# Design review: a minibinder for a viral peptidase C39 domain-containing protein

The target was a viral peptidase C39 domain-containing protein.

Target sequence: MKPIRHIQQWDQRSCVAACLLMMTDLEVVQELKEGIDGLYKRSGNIHACCSLMSIPARTVNWPAGQWIAEGGIYLVYAVKETEFHALIVDCRGNEPVVYDPARGWGDGEFVWGDPEPGTGQRSLRGSMYLPAIRFTDKNWYTH

Starting minibinder: MKNKEEYKKMSLKEGVKALEEALEEQDDDSVIIIKSAHKDFKNPKVKAKFVTDLLKKADEDPKNEDLLDLLIDYLAQ

Predicted complex (target, then binder):
Amino acid sequence: MKPIRHIQQWDQRSCVAACLLMMTDLEVVQELKEGIDGLYKRSGNIHACCSLMSIPARTVNWPAGQWIAEGGIYLVYAVKETEFHALIVDCRGNEPVVYDPARGWGDGEFVWGDPEPGTGQRSLRGSMYLPAIRFTDKNWYTH
Amino acid sequence: MKNKEEYKKMSLKEGVKALEEALEEQDDDSVIIIKSAHKDFKNPKVKAKFVTDLLKKADEDPKNEDLLDLLIDYLAQ
Repeated sequence: MKPIRHIQQWDQRSCVAACLLMMTDLEVVQELKEGIDGLYKRSGNIHACCSLMSIPARTVNWPAGQWIAEGGIYLVYAVKETEFHALIVDCRGNEPVVYDPARGWGDGEFVWGDPEPGTGQRSLRGSMYLPAIRFTDKNWYTH
Repeated sequence: MKNKEEYKKMSLKEGVKALEEALEEQDDDSVIIIKSAHKDFKNPKVKAKFVTDLLKKADEDPKNEDLLDLLIDYLAQ
């Protein structure tokens, strides 16, 4: 399976752009960051951002159990305080793996399992909502 | 009207100008040809710079806002 590289978001509102950069092999340069983030903030259109990055993706209205059954890599939205937060859930393996672009910001990260006490971790399953974005490039699903 | 091969040779700045001209003339075929044939639209780094430049220019000229909105619509298809 092709590994996902974690990309840390660069400000409080760049979570979508960071997630999409995780889905490419492109060198993370300022024009990519500005273009993706600016396009999302202007349009609110995740599919336009995917097209900008040449990332095949589809909206799915599937519960998380179906993500696990189908396998796949998903951009998932979760409530963080009073705002949405975007992150990647990798369901290709035996257990879901969460790639939270806020990791390293010091305000806690979403995890799939039960949060560890004293860490500031947040439960993804208690906070996420539909629909999600499923990435469809066949190169993710070989092997 | 330029053909697909001529658009492939354009720089990004030239492509933006050609798209502006097609919008002013309401030439839907030229707009579609520019978007599909412009060599730099296949490169995410170049597309991102193109978008960034339009975002910065949108407050200065309503035409650049129209170009950005057109690009968003076609990217979302």

All structures and binding effects here were computed rather than measured, and they may be mistaken.

## Helices 4 and 5 along the target's surface

Trial 1 made four swaps in the starting design, the first reference: A58I, E65F, L68V and A76K. With these applied, binding was predicted to weaken. In the reference, binder E65 formed a salt bridge with target R42, and L68 lay against the same arginine. A58 had no lasting contact, and A76 only grazed target N45 and A48. The variant could not be placed reliably on the target, so its contacts were unknown and no single swap could be blamed.

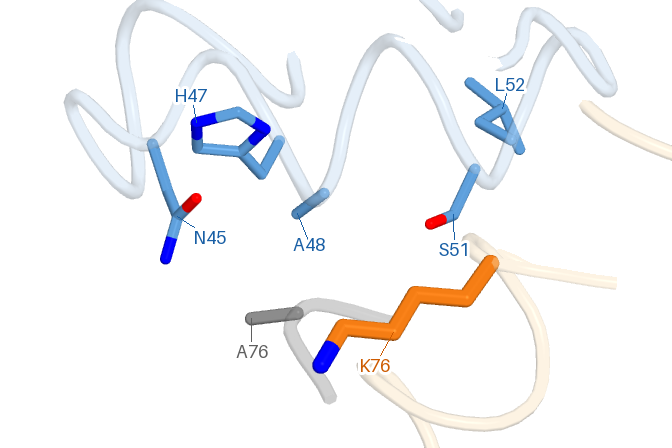
A76K near target N45, A48 and S51, with the variant overlaid on the earlier pose, the old side chain in gray, the new one in orange and target residues in blue. Throughout, dashed lines are the polar contacts of just the one model drawn; the discussion ignores those that don't recur across predictions.

Trial 2 tested A48N alone, and predicted recognition of the target was poorer than in the reference. Binder A48, on helix 4, had rested against target L32, whereas the asparagine variant had no dependable bound structure. An amide is larger than a methyl group and needs hydrogen-bond partners that a leucine side chain cannot supply, so either bulk or polarity may have been the problem.

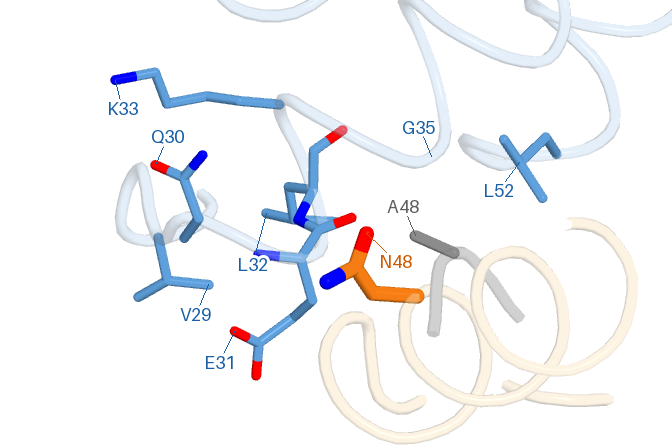
A48N overlaid on the earlier pose, near target E31, L32 and G35.

Following A48V, E65P, D69E and I72W in trial 3, the target was expected to be bound less well than by the reference. These swaps altered the binder's contact with target L32, its salt bridges to R42, and the fit of I72 against L39 and S43. The model found no convincing placement. Proline can disrupt a helix and tryptophan needs much more room than isoleucine, but neither explanation was tested separately.

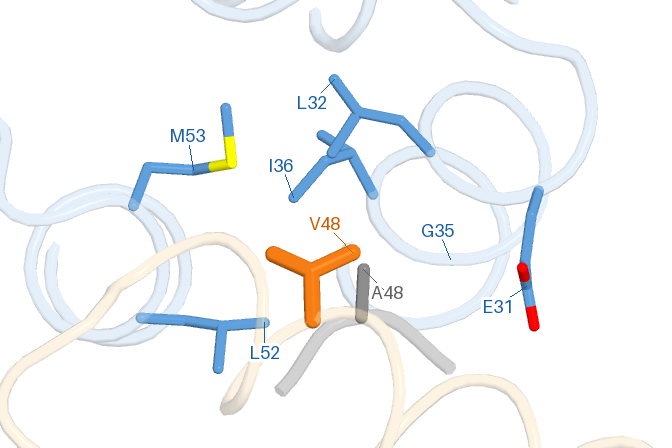
A48V near target L32, G35 and I36.

Trial 4 combined K47L, V51K, D69Q and A76H, and predicted affinity fell below the reference. Binder K47 had hydrogen-bonded to the backbone of target S51 and L52, V51 had sat against target L39, and D69 had paired with R42. The variant's position on the target was uncertain. Removing polar partners while bringing a charge to a hydrophobic contact could have been costly in several ways at once.

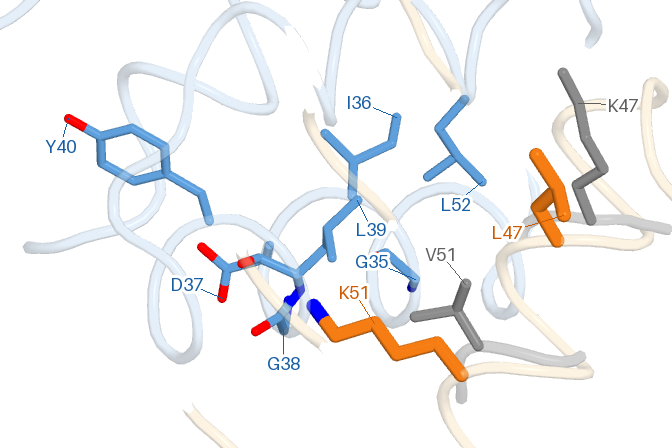
V51K and K47L overlaid on the earlier pose, near target G35, L39 and L52.

For K49E and L55V in trial 5, the affinity prediction was a decline from the reference. Binder K49 had brushed target E31, while L55 had covered G38 and R42. No trustworthy complex emerged. Glutamate might have been repelled by E31, and the shorter valine might have failed to reach across the flat surface that a glycine offers.

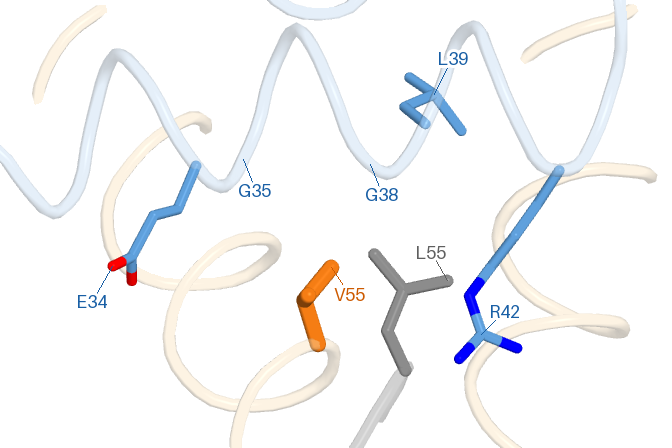
L55V near target G38, L39 and R42.

## Around target R42 and L39

When E65A was applied in trial 6, binding was predicted to strengthen, and the variant became the reference. Binder E65, on helix 5, had leaned on target R42 and formed a salt bridge with it, whereas alanine made only glancing contact. The contacts did not explain the gain. An exposed salt bridge often contributes little, and D69 already offered R42 a partner, so alanine's strong preference for helices may have been worth more.

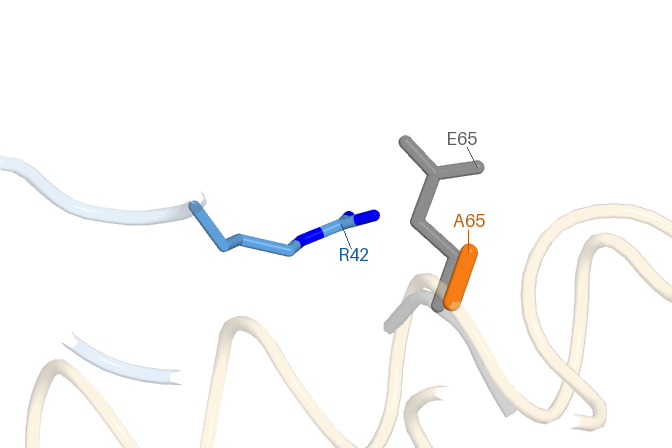
E65A beside target R42.

In the I72S variant of trial 7, modelled recognition was poorer than in the reference. Binder I72 had fitted against target L39 and S43, and with serine the binder had no well-defined position. A small hydroxyl side chain probably left the leucine uncovered, suggesting that this site needed nonpolar bulk.

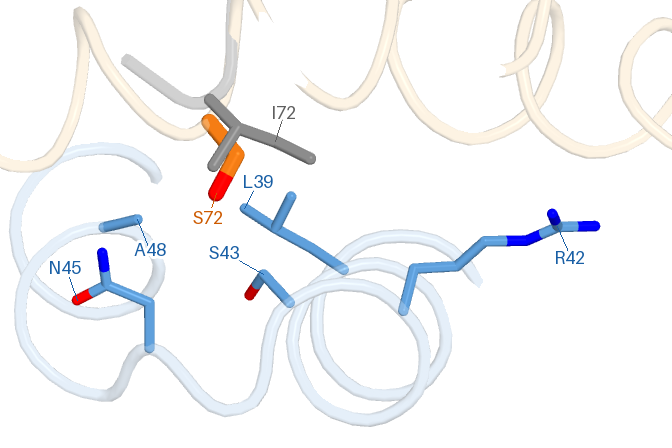
I72S near target L39, R42 and S43.

After A58R and L68M in trial 8, the target was expected to be bound far less well than by the reference. Binder A58 had just reached target R42, and L68 had lain firmly against it. The new contacts could not be established. A second arginine might have repelled R42, or flexible methionine might have fitted less snugly than leucine, but the pair could not be separated.

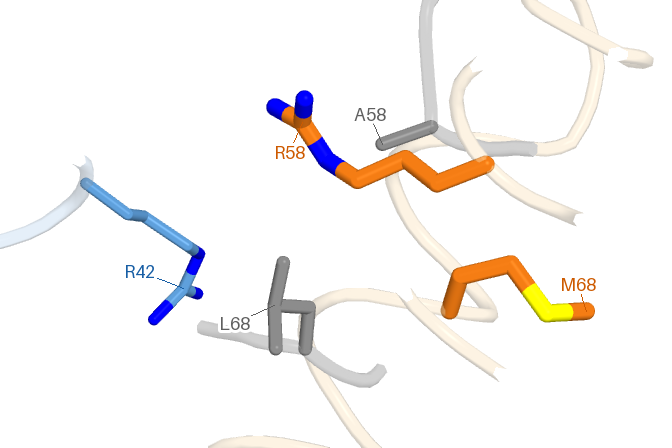
A58R and L68M beside target R42.

## The face of helix 4 toward target E31 and L32

Trial 9 introduced I33R, K42G, K45L and T52I. Predicted affinity improved over the reference, and all four swaps were carried forward. Binder K45 had only skimmed target V29 and L32, but L45 settled against L32. Binder T52 had hydrogen-bonded to the backbone of target E31 and G35 and touched E34, and I52 traded those bonds for close contact with all three residues.

Even glutamates have a nonpolar stretch that an isoleucine can lie against, so better hydrophobic coverage was a plausible cause. Binder position 33 stayed clear of the target, and position 42 kept only a faint contact with target S54. Either could still have acted through the fold, so the credit belonged to the set.

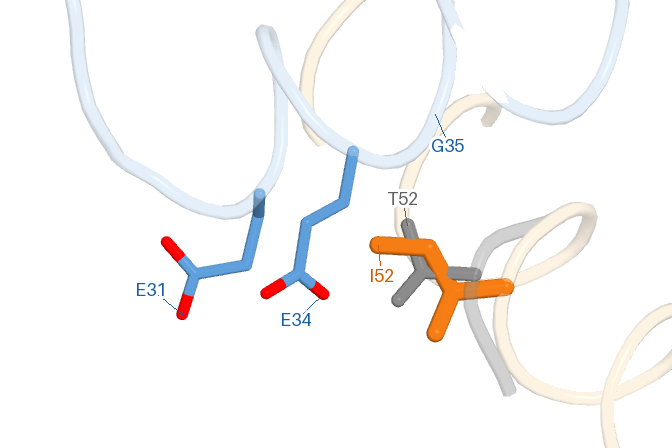
T52I near target E31, E34 and G35.

The affinity prediction for L45D in trial 10 was a steep decline from the reference. Binder L45 had covered target L32, and the aspartate variant could not be docked with any certainty. Aspartate would hold a negative charge close to that leucine and near target E31. The earlier lysine was charged too, but its positive charge and long nonpolar stem probably suited this setting better.

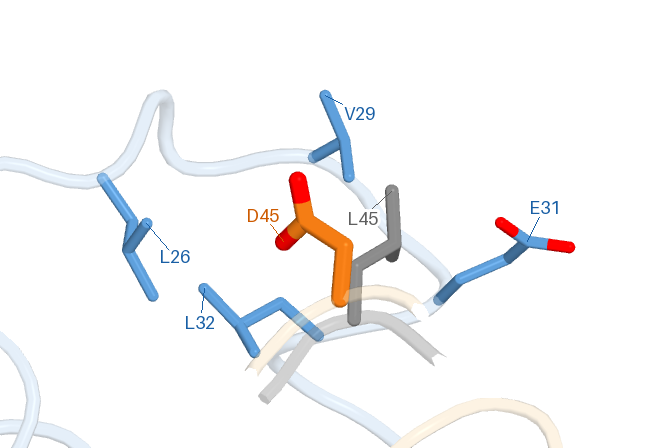
L45D near target V29, E31 and L32.

When R33E, K47L, I52F and A65E were applied together in trial 11, binding was predicted to weaken greatly. Binder L47 still met target L52 but lost the lysine's hydrogen bonds to the backbone of S51 and L52. Binder F52 touched only E34, giving up E31 and G35. E65 regained its salt bridge to target R42, and position 33 remained out of contact. The losses on helix 4 were plausible causes, and the return to E65 also undid a swap that had helped on its own.

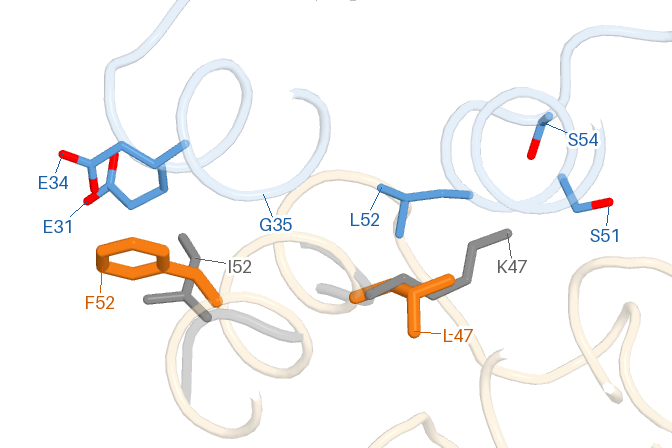
I52F and K47L near target E31, E34, G35, S51 and L52.

## Nonpolar contacts across both helices

In trial 12, which carried P44V, L45W, I72H and L75T, predicted recognition was far poorer than in the reference. Binder P44 had nestled against target L26 and M53, L45 against L32, and I72 against L39 and S43. Binder L75 had met target A48 and S51, with its backbone hydrogen-bonded to S51. The variant's binding arrangement was unresolved. Changes in shape on helix 4 and added polarity on helix 5 could each have spoiled the fit.

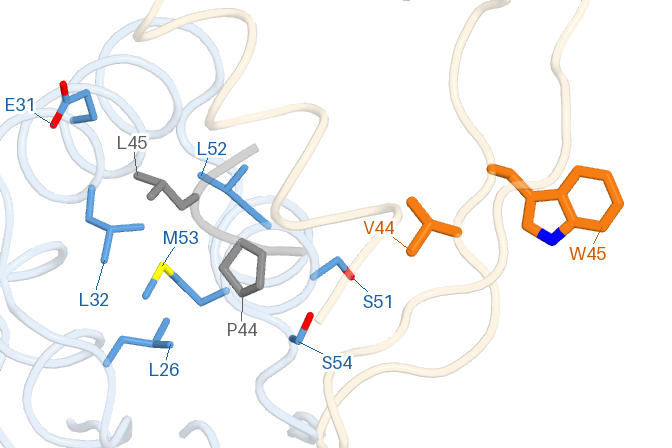
P44V and L45W overlaid on the earlier pose, near target L26, L32 and M53.

Following P44G, A48V, L68V and I72V in trial 13, the target was expected to be bound much less well than by the reference. The model gave no secure placement. Three swaps trimmed binder side chains that had reached target L26, M53, R42, L39 and S43, while A48V added bulk against L32. Avoiding new charges was not enough, which suggested that size and shape mattered as well.

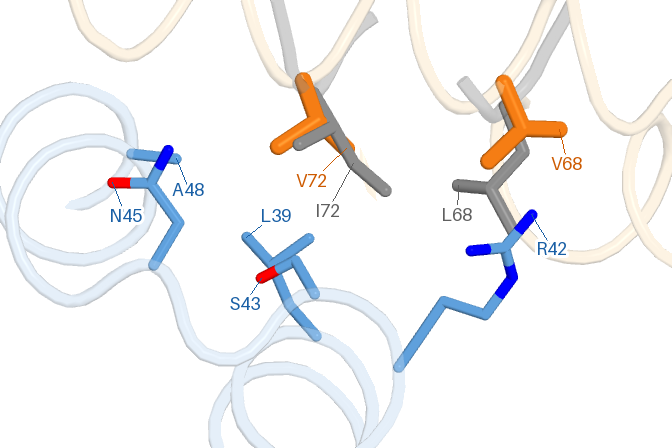
I72V and L68V near target L39, R42 and S43.

Trial 14 tested L68E alone, and predicted affinity dropped far below the reference. Binder L68 had lain along target R42. Glutamate might have seemed a natural partner for arginine, yet the variant yielded no credible bound structure. The leucine's value probably came from fitting against the arginine's hydrocarbon stem, and another acid beside binder D69 may also have been unfavorable.

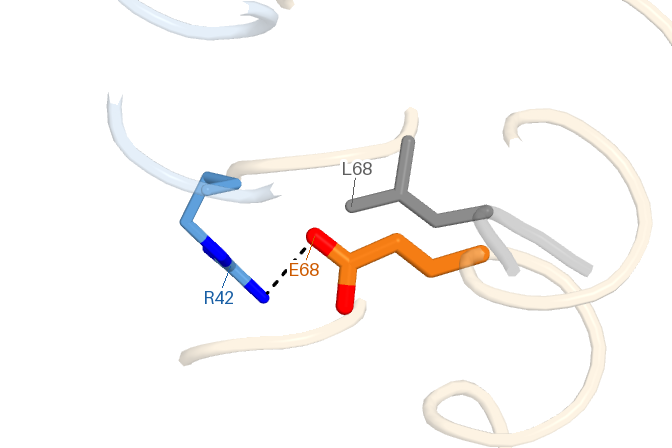
L68E beside target R42.

## Helices 1 and 2 and the helix 5 contact face

For K8R and K13E in trial 15, the affinity prediction was an improvement over the reference, and both swaps were kept. These binder positions, on helices 1 and 2, made no sustained contact with the target before or after. An effect on the fold or on overall charge was possible, but the contacts offered no explanation.

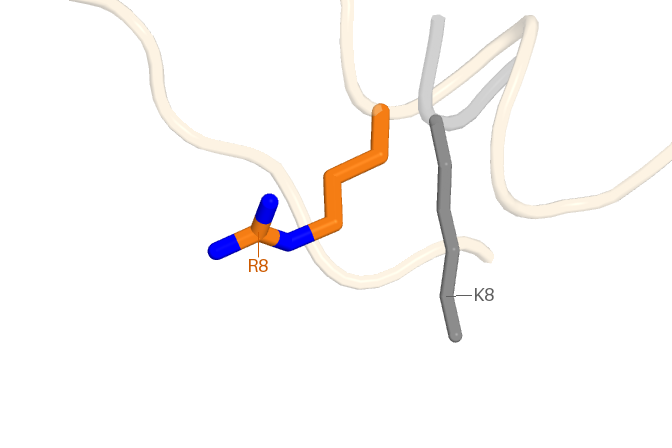
K8R, with the old binder overlaid on the new pose and no target residue close enough to be drawn.

When V16I was applied in trial 16, binding was predicted to weaken. Neither valine nor isoleucine at this helix 2 position engaged the target. The extra carbon may have disturbed the binder's own structure, though the contacts gave no evidence for it.

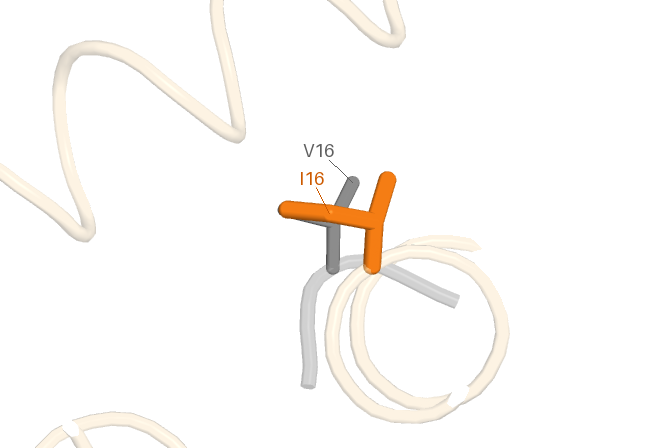
V16I, with no target residue close enough to be drawn.

In trial 17, with A48V, L68I, D69E and L75E, modelled recognition was far poorer than in the reference. The swaps changed the binder's contact with target L32, altered both L68 and D69 at R42, and put a charge where L75 had met target A48 and S51. The complex could not be modelled reliably. A48V had failed to improve the prediction in every combination tried, but it was never tested alone.

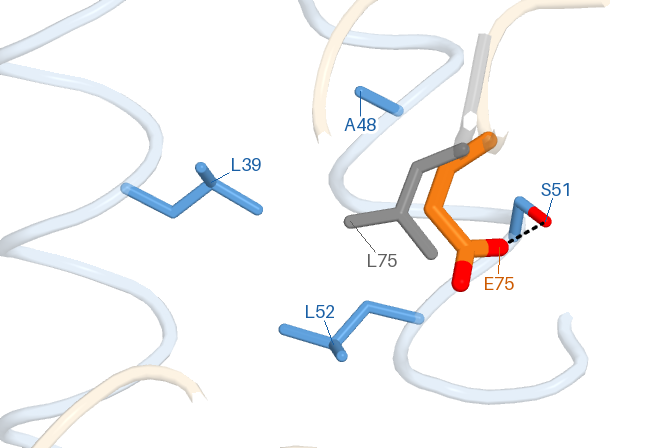
L75E near target A48, S51 and L52.

## The design and what the target favors

The best design was the reference from trial 15, carrying K8R, K13E, I33R, K42G, K45L, T52I and E65A. It was predicted to bind far better than the starting design, and its interface was modelled with confidence.

Final minibinder: MKNKEEYRKMSLEEGVKALEEALEEQDDDSVIRIKSAHKDFGNPLVKAKFVIDLLKKADEDPKNADLLDLLIDYLAQ

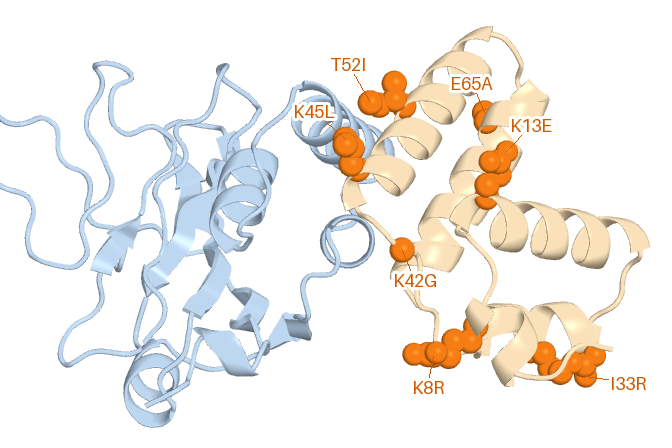
The whole final complex, with the target in pale blue, the binder in pale orange and the side chains that differ from the start as orange spheres.

The predictions favored a closely fitted, largely nonpolar face on binder helices 4 and 5. On helix 4, P44 met target L26 and M53, L45 and the small A48 shared target L32, and V51 met L39. Branched aliphatic side chains covered the glycine-bearing surface, I52 at target E31, E34 and G35, and L55 at G38 and R42. On helix 5, L68 lay along target R42 and I72 against L39, S43 and N45, while L75 and A76 met target A48.

A few polar contacts completed the interface. Binder K47 hydrogen-bonded to target S54 and the backbone of S51 and L52, the backbone of L75 bonded to S51, and D69 formed a salt bridge with R42. Binder K49 rested against target E31. These were retained throughout, although none was tested by a single swap.

The single swaps gave the clearest guidance. The predictions favored alanine over glutamate at binder position 65, and disfavored acids at 45 and 68, asparagine at 48, serine at 72 and isoleucine at 16. Large aromatics at 45, 52 and 72 appeared only in combinations that fared worse, so the case against them was weaker. Around target R42, the predictions favored keeping leucine cover and the D69 salt bridge over adding more acidic partners.